Student: What is the starting design, and how does it sit? The target is an HTH domain-containing protein from Bacillota, possibly just one domain of it, and the binder is a nanobody.

Target: MTKKFFSEQQQAQLKLNPYVKTVSAKAITYTDEFKEFFIDEYDKGKYPSEIFLDAGFDIEALGPARIRRASNRWRTAYKEHGLTGLEDARKHTSGRPLERELSIEEKY

Starting nanobody: QVQLVESGGGLVQPGGRLRLSCAASGFVDDISLVQWYRQSPGTERELVAAIFYRLDRTDYGDSVKGRFTISRDNAKTTVYLEMNSLKPEDTATYYCSAIINSQLYWGRGTQVTVSS

Predicted complex (target, then binder):
């Protein structure tokens, strides 16, 4: 992203996405449900760009830098705290395979 | 390969109704999202309605809320747009798009014309 502002039209379209919590010209926040969805799909080997696309995001509008930052933030939080900040721990009692994390860096 | 085919467009009087269909053909494995867009000459494409498969949730643009309904066939890969109380302002080419197998597909569009 060069200077990544969302146009008014982009903001209106993002507000219709149920995975979006808030959006402004400069910033977007996501529901906890999307963060959980992201981690589950990432663990299956999907690239961050594919996960955002599956959730209905215009990945060109978000841009690779914004997607990469969100991915890194949620993956780090998951590694450090498990599902405490994202999802019920019943599903994730142990860490994920290291090799899947290496795969994700090839796409963003 | 997957193809999307829209149908059900046509000419209708103000206050009338139409039902558009978007059928996915080919081998469809995983549908995440289906959307209807519309575009009139000289304007930008406008999101009309969306159905999110994982959430089982529908959403609508403000201009069509209460008049249009998006739905899907229980057993098949067909999505409908029921359009009621049609206005001349709804005149546009209507496009179906879908995220299938983590790829975006577009139909070629179907014309809807609302004229007295």
């Amino acid at each position: 992203m060069t200077k990544k502002f969302f146009s008014e039209q982009q903001q209106a379209q993002l507000k219709l996405n149920p995975y979006v919590k808030t959006v402004s010209a400069k910033a977007i926040t996501y529901t906890d449900e999307f963060k959980e969805f992201f981690i589950d799909e990432y663990d299956k080997g999907k690239y961050p760009s594919e996960i955002f696309l599956d959730a209905g995001f215009d990945i060109e509008a978000l841009g690779p830098a914004r997607i990469r930052r969100a991915s890194n933030r949620w993956r780090t939080a998951y590694k450090e705290h498990g599902l405490t900040g994202l999802e019920d721990a019943r599903k994730h009692t142990s860490g994920r395979p290291l090799e899947r994390e290496l795969s994700i860096e090839e796409k963003y | 390969q997957v193809q999307l085919v829209e149908s059900g467009g046509g000419l209708v009087q103000p206050g009338g109704r139409l039902r558009l269909s978007c059928a996915a053909s080919g081998f469809v494995d995983d549908i995440s999202l289906v959307q209807w867009y519309r575009q009139s000459p000289g304007t930008e494409r406008e999101l009309v309605a969306a159905i999110f498969y994982r959430l089982d949730r529908t959403d609508y643009g403000d201009s069509v809320k209460g008049r249009f309904t998006i739905s899907r066939d229980n057993a098949k890969t067909t999505v409908y747009l029921e359009m009621n109380s049609l206005k001349p302002e709804d005149t546009a080419t209507y496009y179906c798009s879908a995220i299938i197998n983590s790829q975006l597909y577009w139909g070629r569009g179907t014309q809807v014309t609302v004229s007295s």

Tutor: All structures and binding effects here are computed, with no experimental test. Numbering runs sequentially along each chain. The nanobody's CDR1 and CDR3 meet the target helix bearing E50, L53 and D54, plus loop residues K46 and G56. CDR2 covers the target's N17, P18 and Y19 loop and reaches F37, while the framework touches target Q9 and L16.

Student: What does V28I+L104Q do to the nanobody?

Tutor: Predicted affinity rises, and this mutant becomes the parent sequence. Position 28 in CDR1 has no lasting target contact either way. In CDR3, Q104 grazes target L53, unlike the leucine, and framework L47 gains contact with target Q13. These small changes don't clearly explain the gain.

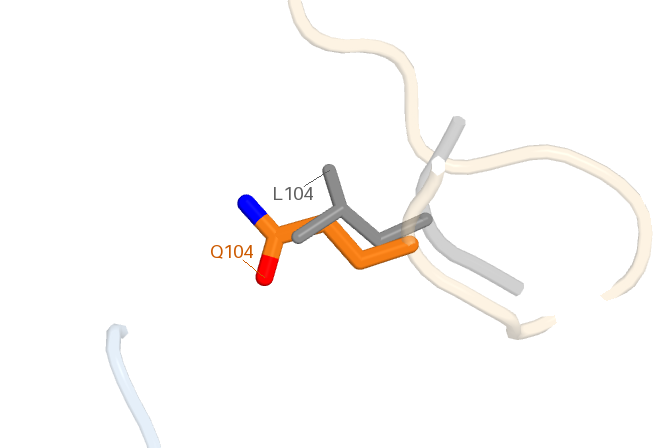
L104Q is shown with the old side chain gray and the new one orange; target residues, blue in these close-ups, are too distant to appear here. Dashes in these pictures mark polar contacts in a single prediction; some don't hold up in repeat predictions, and the text doesn't count them.

Student: And S102G, in CDR3?

Tutor: Predicted affinity falls sharply. The serine hydrogen-bonds to target K46 and D54 and rests against E50. Glycine has no side chain to offer these charged residues, and no reliable binding arrangement emerges.

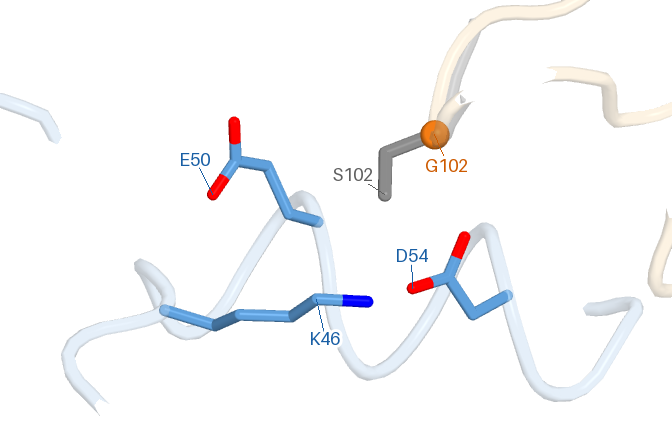
S102G is laid onto the earlier pose beside target K46, E50 and D54.

Student: What about S102A?

Tutor: It is also far inferior by the score, with an uncertain placement. Alanine is essentially serine without the hydroxyl, which suggests that the hydroxyl's hydrogen bonds matter in this pose.

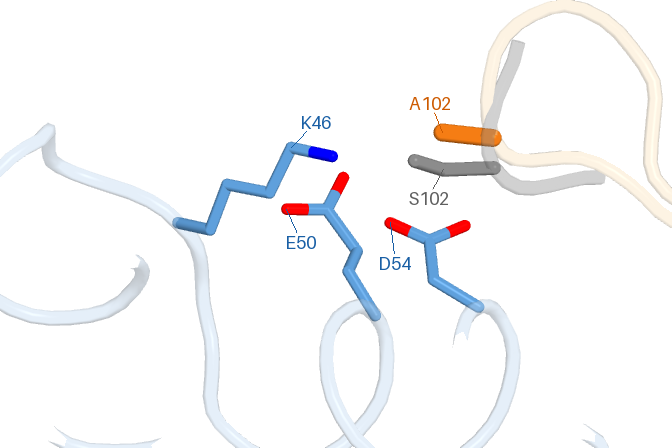
S102A is laid onto the earlier pose near target K46, E50 and D54.

Student: How does R54P in CDR2 fare?

Tutor: It is predicted to destabilize the complex greatly. The arginine hydrogen-bonds to target Y19 and lies against F37, whereas the mutant cannot be placed reliably. Proline lacks that reach and may also distort the loop.

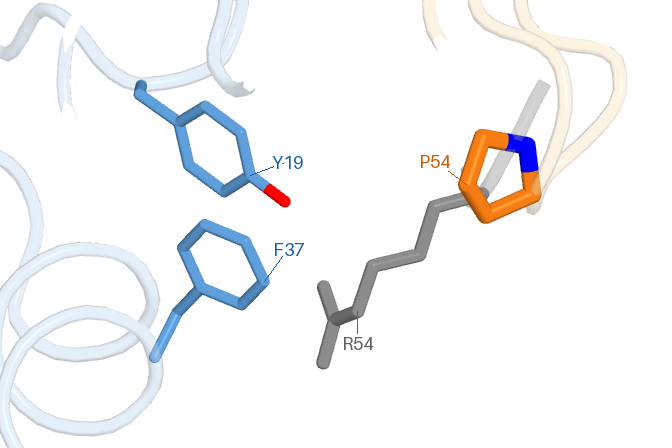
R54P is laid onto the earlier pose with target Y19 and F37.

Student: What happens with I99N in CDR3?

Tutor: Predicted affinity decreases. Asparagine keeps the isoleucine's contact with target L53 and adds a hydrogen bond to its backbone. Binder S32 gains a bond to target D54's backbone, while framework E44 loses contact with target Q9. The new bonds may not repay the cost of burying a polar amide against leucine.

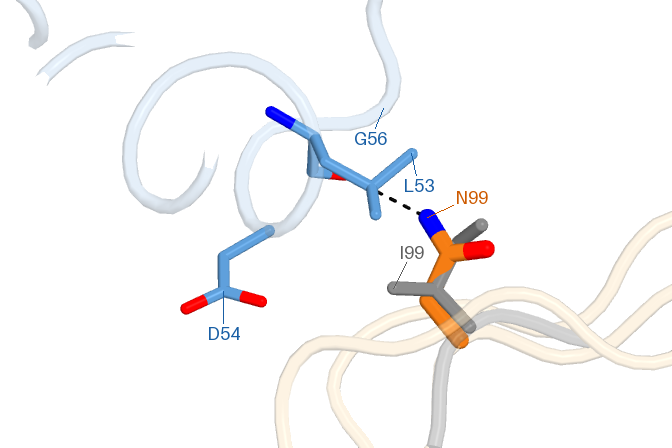
I99N appears with target L53, D54 and G56.

Student: And F52I, in CDR2?

Tutor: It is expected to hurt badly. The phenylalanine lies against target N17 and P18, and with isoleucine the pose becomes uncertain. Aromatic rings stack well on proline, and a branched chain probably cannot supply that flat face.

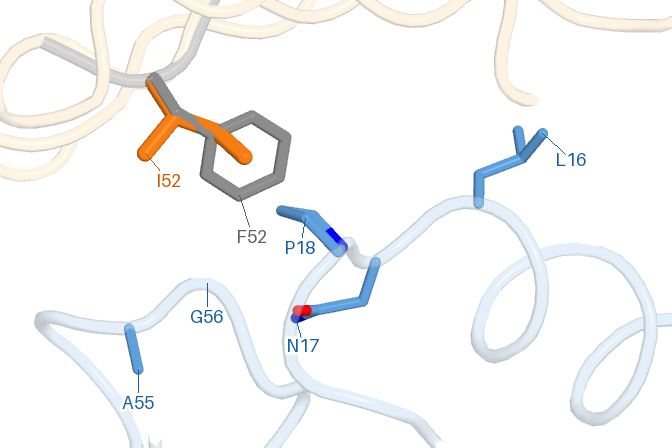
F52I is laid onto the earlier pose near target N17, P18 and G56.

Student: What does F52H+R54L+S102T give?

Tutor: A large drop in predicted affinity, with no dependable pose. It alters the binder's ring at target P18, its arginine at Y19 and F37, and its serine at K46 and D54 together, so the blame cannot be divided.

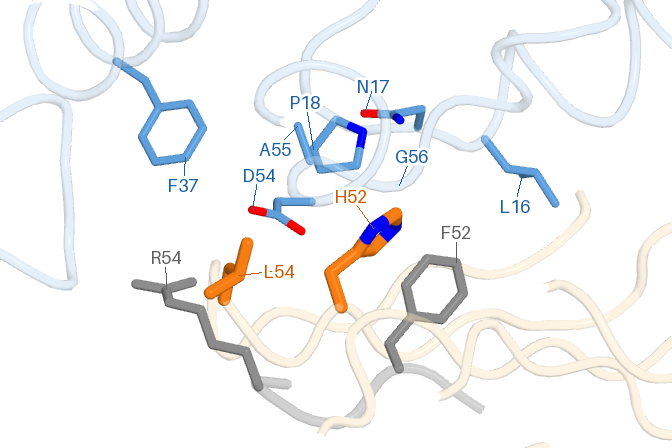
R54L and F52H are shown with target N17, P18, F37 and D54.

Student: And R54L alone?

Tutor: That is far inferior by the score. Leucine still touches target F37 but cannot hydrogen-bond to Y19. Binder L47 also loses contact with target Q13, and binder R57 with P18. Touching F37 is apparently not enough.

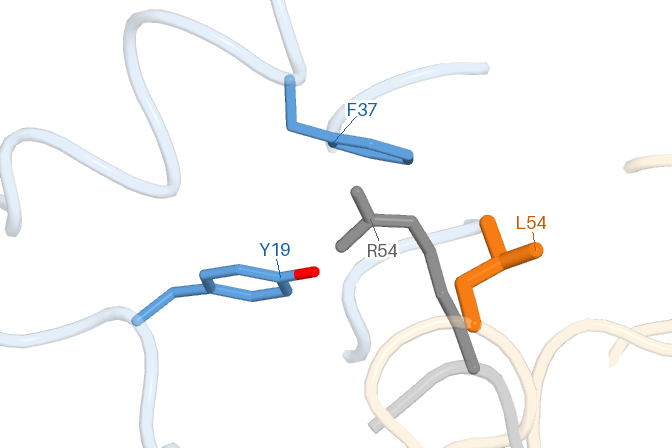
R54L appears beside target Y19 and F37.

Student: How about S32R+S102G?

Tutor: Predicted affinity falls steeply. In CDR1, arginine replaces the serine's hydrogen bond to target D54 with a salt bridge and touches L53. G102 loses its bonds to target K46 and D54, only brushing L53, D58 and I59. The nanobody shifts, trading contacts at target Q9, Q13 and F37 for new ones at L16, D54 and A55. The salt bridge does not rescue the glycine mutant.

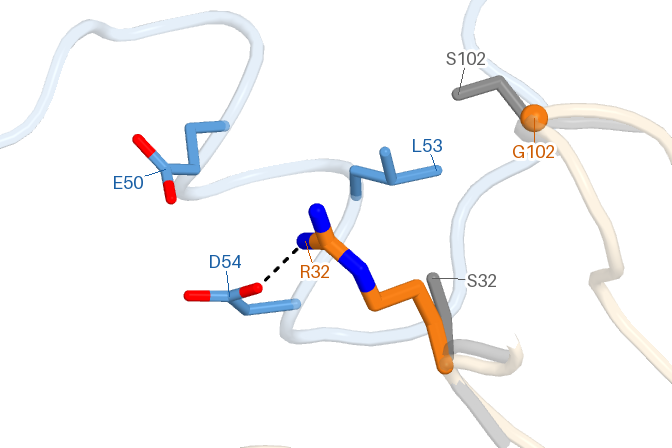
S102G and S32R are shown near target E50, L53 and D54, with the old binder laid onto the new pose.

Student: What does I99V do?

Tutor: It is predicted to stabilize the complex, and it joins the parent sequence. Valine keeps the nonpolar contact with target L53. Binder Q104 now settles against L53 too, and binder D59 reaches target L16, so the smaller side chain may allow a closer fit.

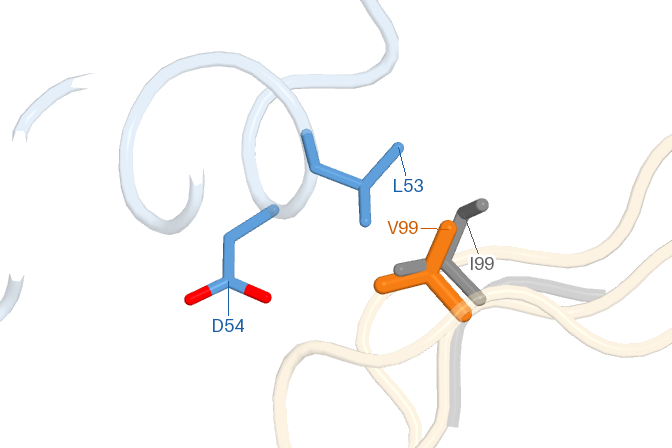
I99V is shown with target L53 and D54.

Student: And S32Y+L33N+R54P?

Tutor: Predicted affinity decreases greatly, and the placement is unreliable. In the parent sequence, S32 hydrogen-bonds to target D54, L33 touches target G56, and R54 engages target Y19 and F37 and forms a salt bridge with E33. R54P is damaging by itself, so this says little about the CDR1 mutations.

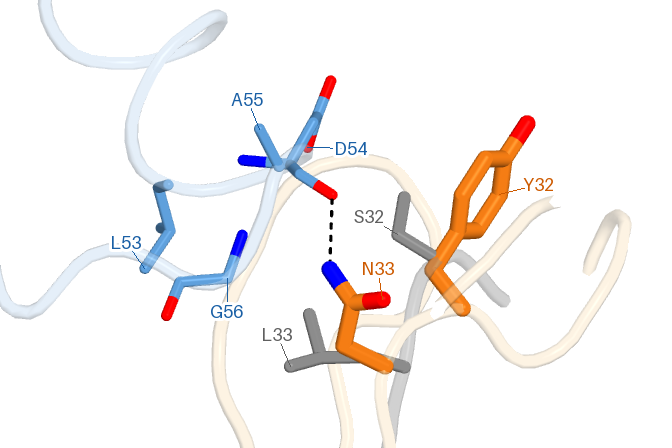
L33N and S32Y appear with target L53, D54, A55 and G56.

Student: What comes of L33N+S102H+Q104M?

Tutor: This mutant is superior by the score and becomes the parent sequence. N33 trades leucine's contact with target G56 for hydrogen bonds to the backbone of L53 and D54, plausibly satisfying exposed groups near the helix end. H102 loses the bond to target K46 but keeps one to D54 and lies against K46, E50 and D54. M104 offers target L53 a flexible nonpolar partner. Binder Q35 and F52 also reach target G56, although binder D30 comes near the like-charged target D54. No single mutation can take the credit.

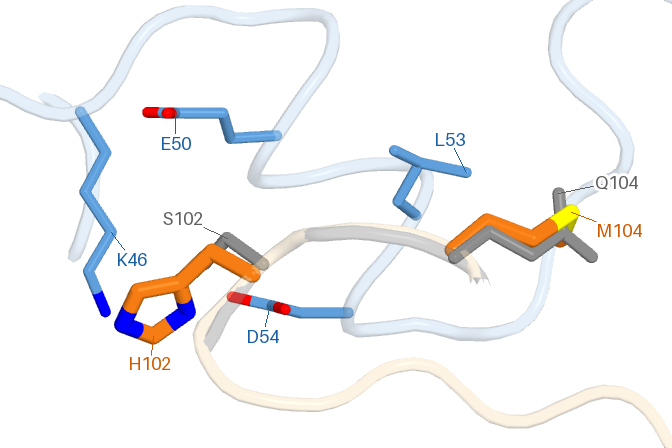
S102H and Q104M are shown among target K46, E50, L53 and D54.

Student: What about N33L+D59A?

Tutor: The pair is expected to hurt. Leucine returns to target G56 and gives up the backbone bonds, while A59 in CDR2 still touches target L16. Binder Q35 and F52 lose G56, and E44 loses target Q9. This fits a useful role for N33, though D59A may contribute.

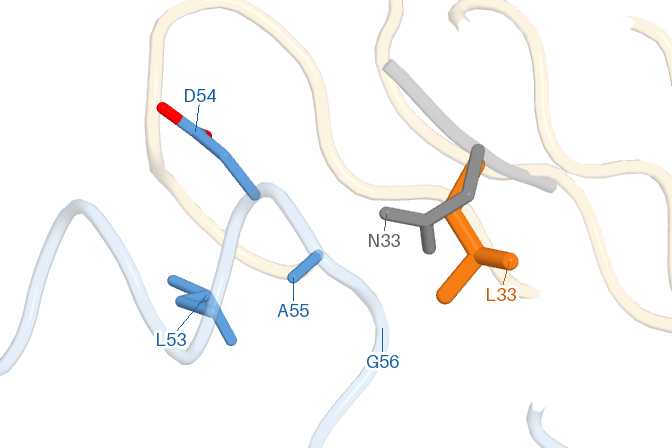
N33L appears beside target L53, D54, A55 and G56.

Student: How does R54T compare?

Tutor: Predicted affinity falls. In this parent sequence the arginine rests against target F37, while threonine, probably too short here, keeps no lasting target contact.

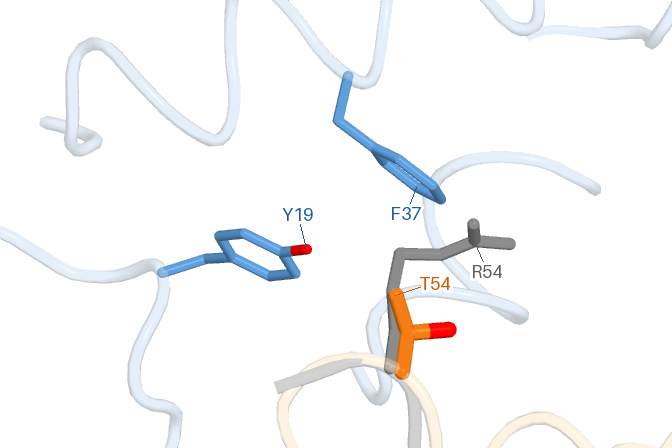
R54T is shown with target Y19 and F37.

Student: And R54V+H102I?

Tutor: Predicted affinity is about unchanged, and the parent sequence stays. The nanobody shifts, with V54 touching target F37 and D54, and I102 retaining only target E50. Framework Y37 and R45 gain hydrogen bonds to target Q13, while binder D30 leaves target D54. These changes may offset lost contacts, including binder Q35's bond to G56, so a different pose seems to tolerate different side chains.

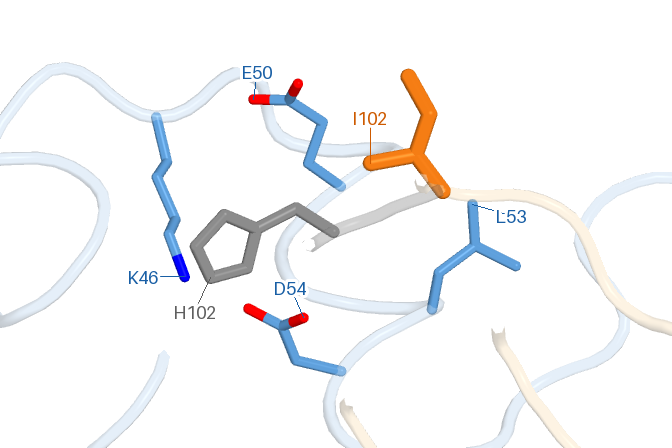
H102I appears with target K46, E50, L53 and D54.

Student: What does F52Y+L55F do in CDR2?

Tutor: It is predicted to destabilize the complex severely. Y52 keeps target P18 and G56 but loses N17, and F55 keeps target Y19 but loses P18. The added bulk may fit this loop poorly, though either mutation could be responsible.

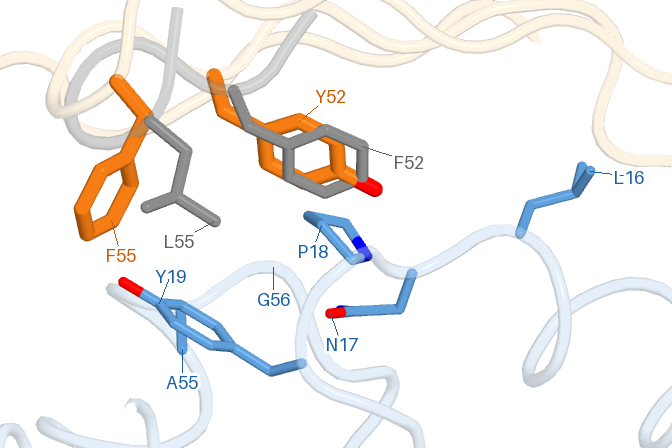
F52Y and L55F are shown near target N17, P18, Y19 and G56.

Student: And R54L+R57K+V99P?

Tutor: It is far inferior by the score. L54 still touches target F37, K57 in CDR2 meets P18 more fully than the arginine, and P99 contacts both L53 and D54. Binder S32's hydrogen bond moves to target D54's backbone. The contacts explain little, but R54L is harmful alone in an earlier parent sequence, and proline may strain CDR3.

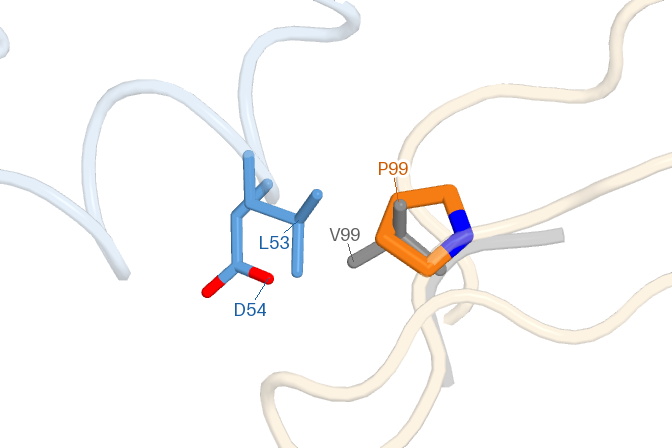
V99P appears beside target L53 and D54.

Student: What about F52I+R54P?

Tutor: Predicted affinity drops heavily, and no trustworthy pose remains. The binder gives up the ring against target N17, P18 and G56 and the arginine against F37. Each mutation is also damaging separately.

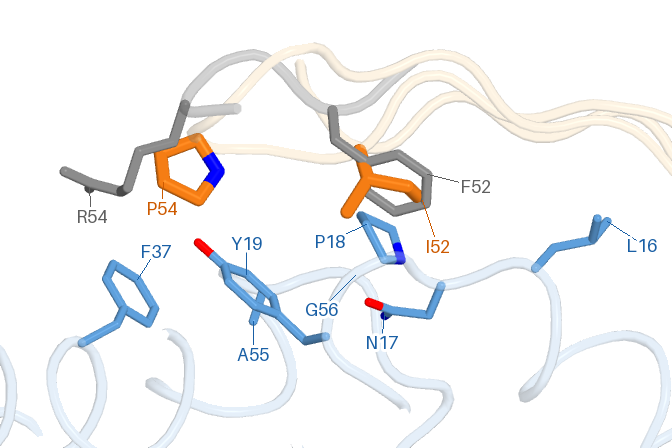
F52I and R54P are shown with target N17, P18, Y19, F37 and G56.

Student: How does N33D fare?

Tutor: It is expected to hurt greatly, leaving the placement uncertain. Asparagine can donate hydrogen bonds to the backbone carbonyls of target L53 and D54. Aspartate's side chain cannot, and its charge is probably repelled by D54.

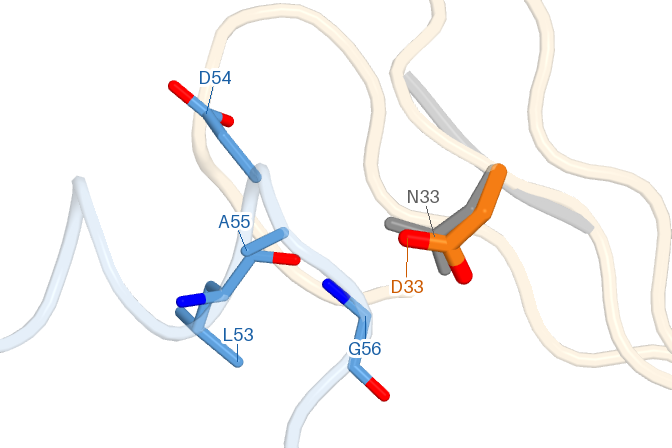
N33D is laid onto the earlier pose near target L53, D54, A55 and G56.

Student: Which design is best overall?

Tutor: The one carrying V28I+L33N+I99V+S102H+L104M relative to the start. It is far superior to that start by the score, and its interface is confidently predicted.

Final nanobody: QVQLVESGGGLVQPGGRLRLSCAASGFIDDISNVQWYRQSPGTERELVAAIFYRLDRTDYGDSVKGRFTISRDNAKTTVYLEMNSLKPEDTATYYCSAVINHQMYWGRGTQVTVSS

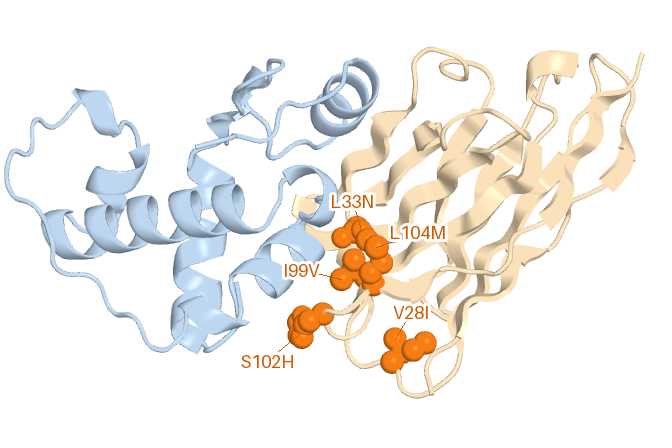
The whole final complex shows the target in pale blue, the binder in pale orange and side chains that differ from the start as orange spheres.

Student: So what does this target want from a binder?

Tutor: Around target L53 and D54, the predictions favor a small nonpolar valine at binder position 99 and hydrogen-bonding side chains at 32, 33 and 102. The best design uses serine, asparagine and histidine there, with M104 against L53, though N33, H102 and M104 arrive as a set. At the target's N17 to Y19 loop, they favor keeping binder F52 and L55, with R54 reaching target F37. The framework adds contacts along target Q9, Q13 and L16.

They disfavor a negative charge at binder position 33, asparagine at 99, glycine or alanine at 102, isoleucine at 52, and proline, leucine or threonine at 54. Nonpolar residues at 54 and 102 break even only as a pair in a shifted pose, and an added hydrogen bond or salt bridge does not guarantee higher predicted affinity.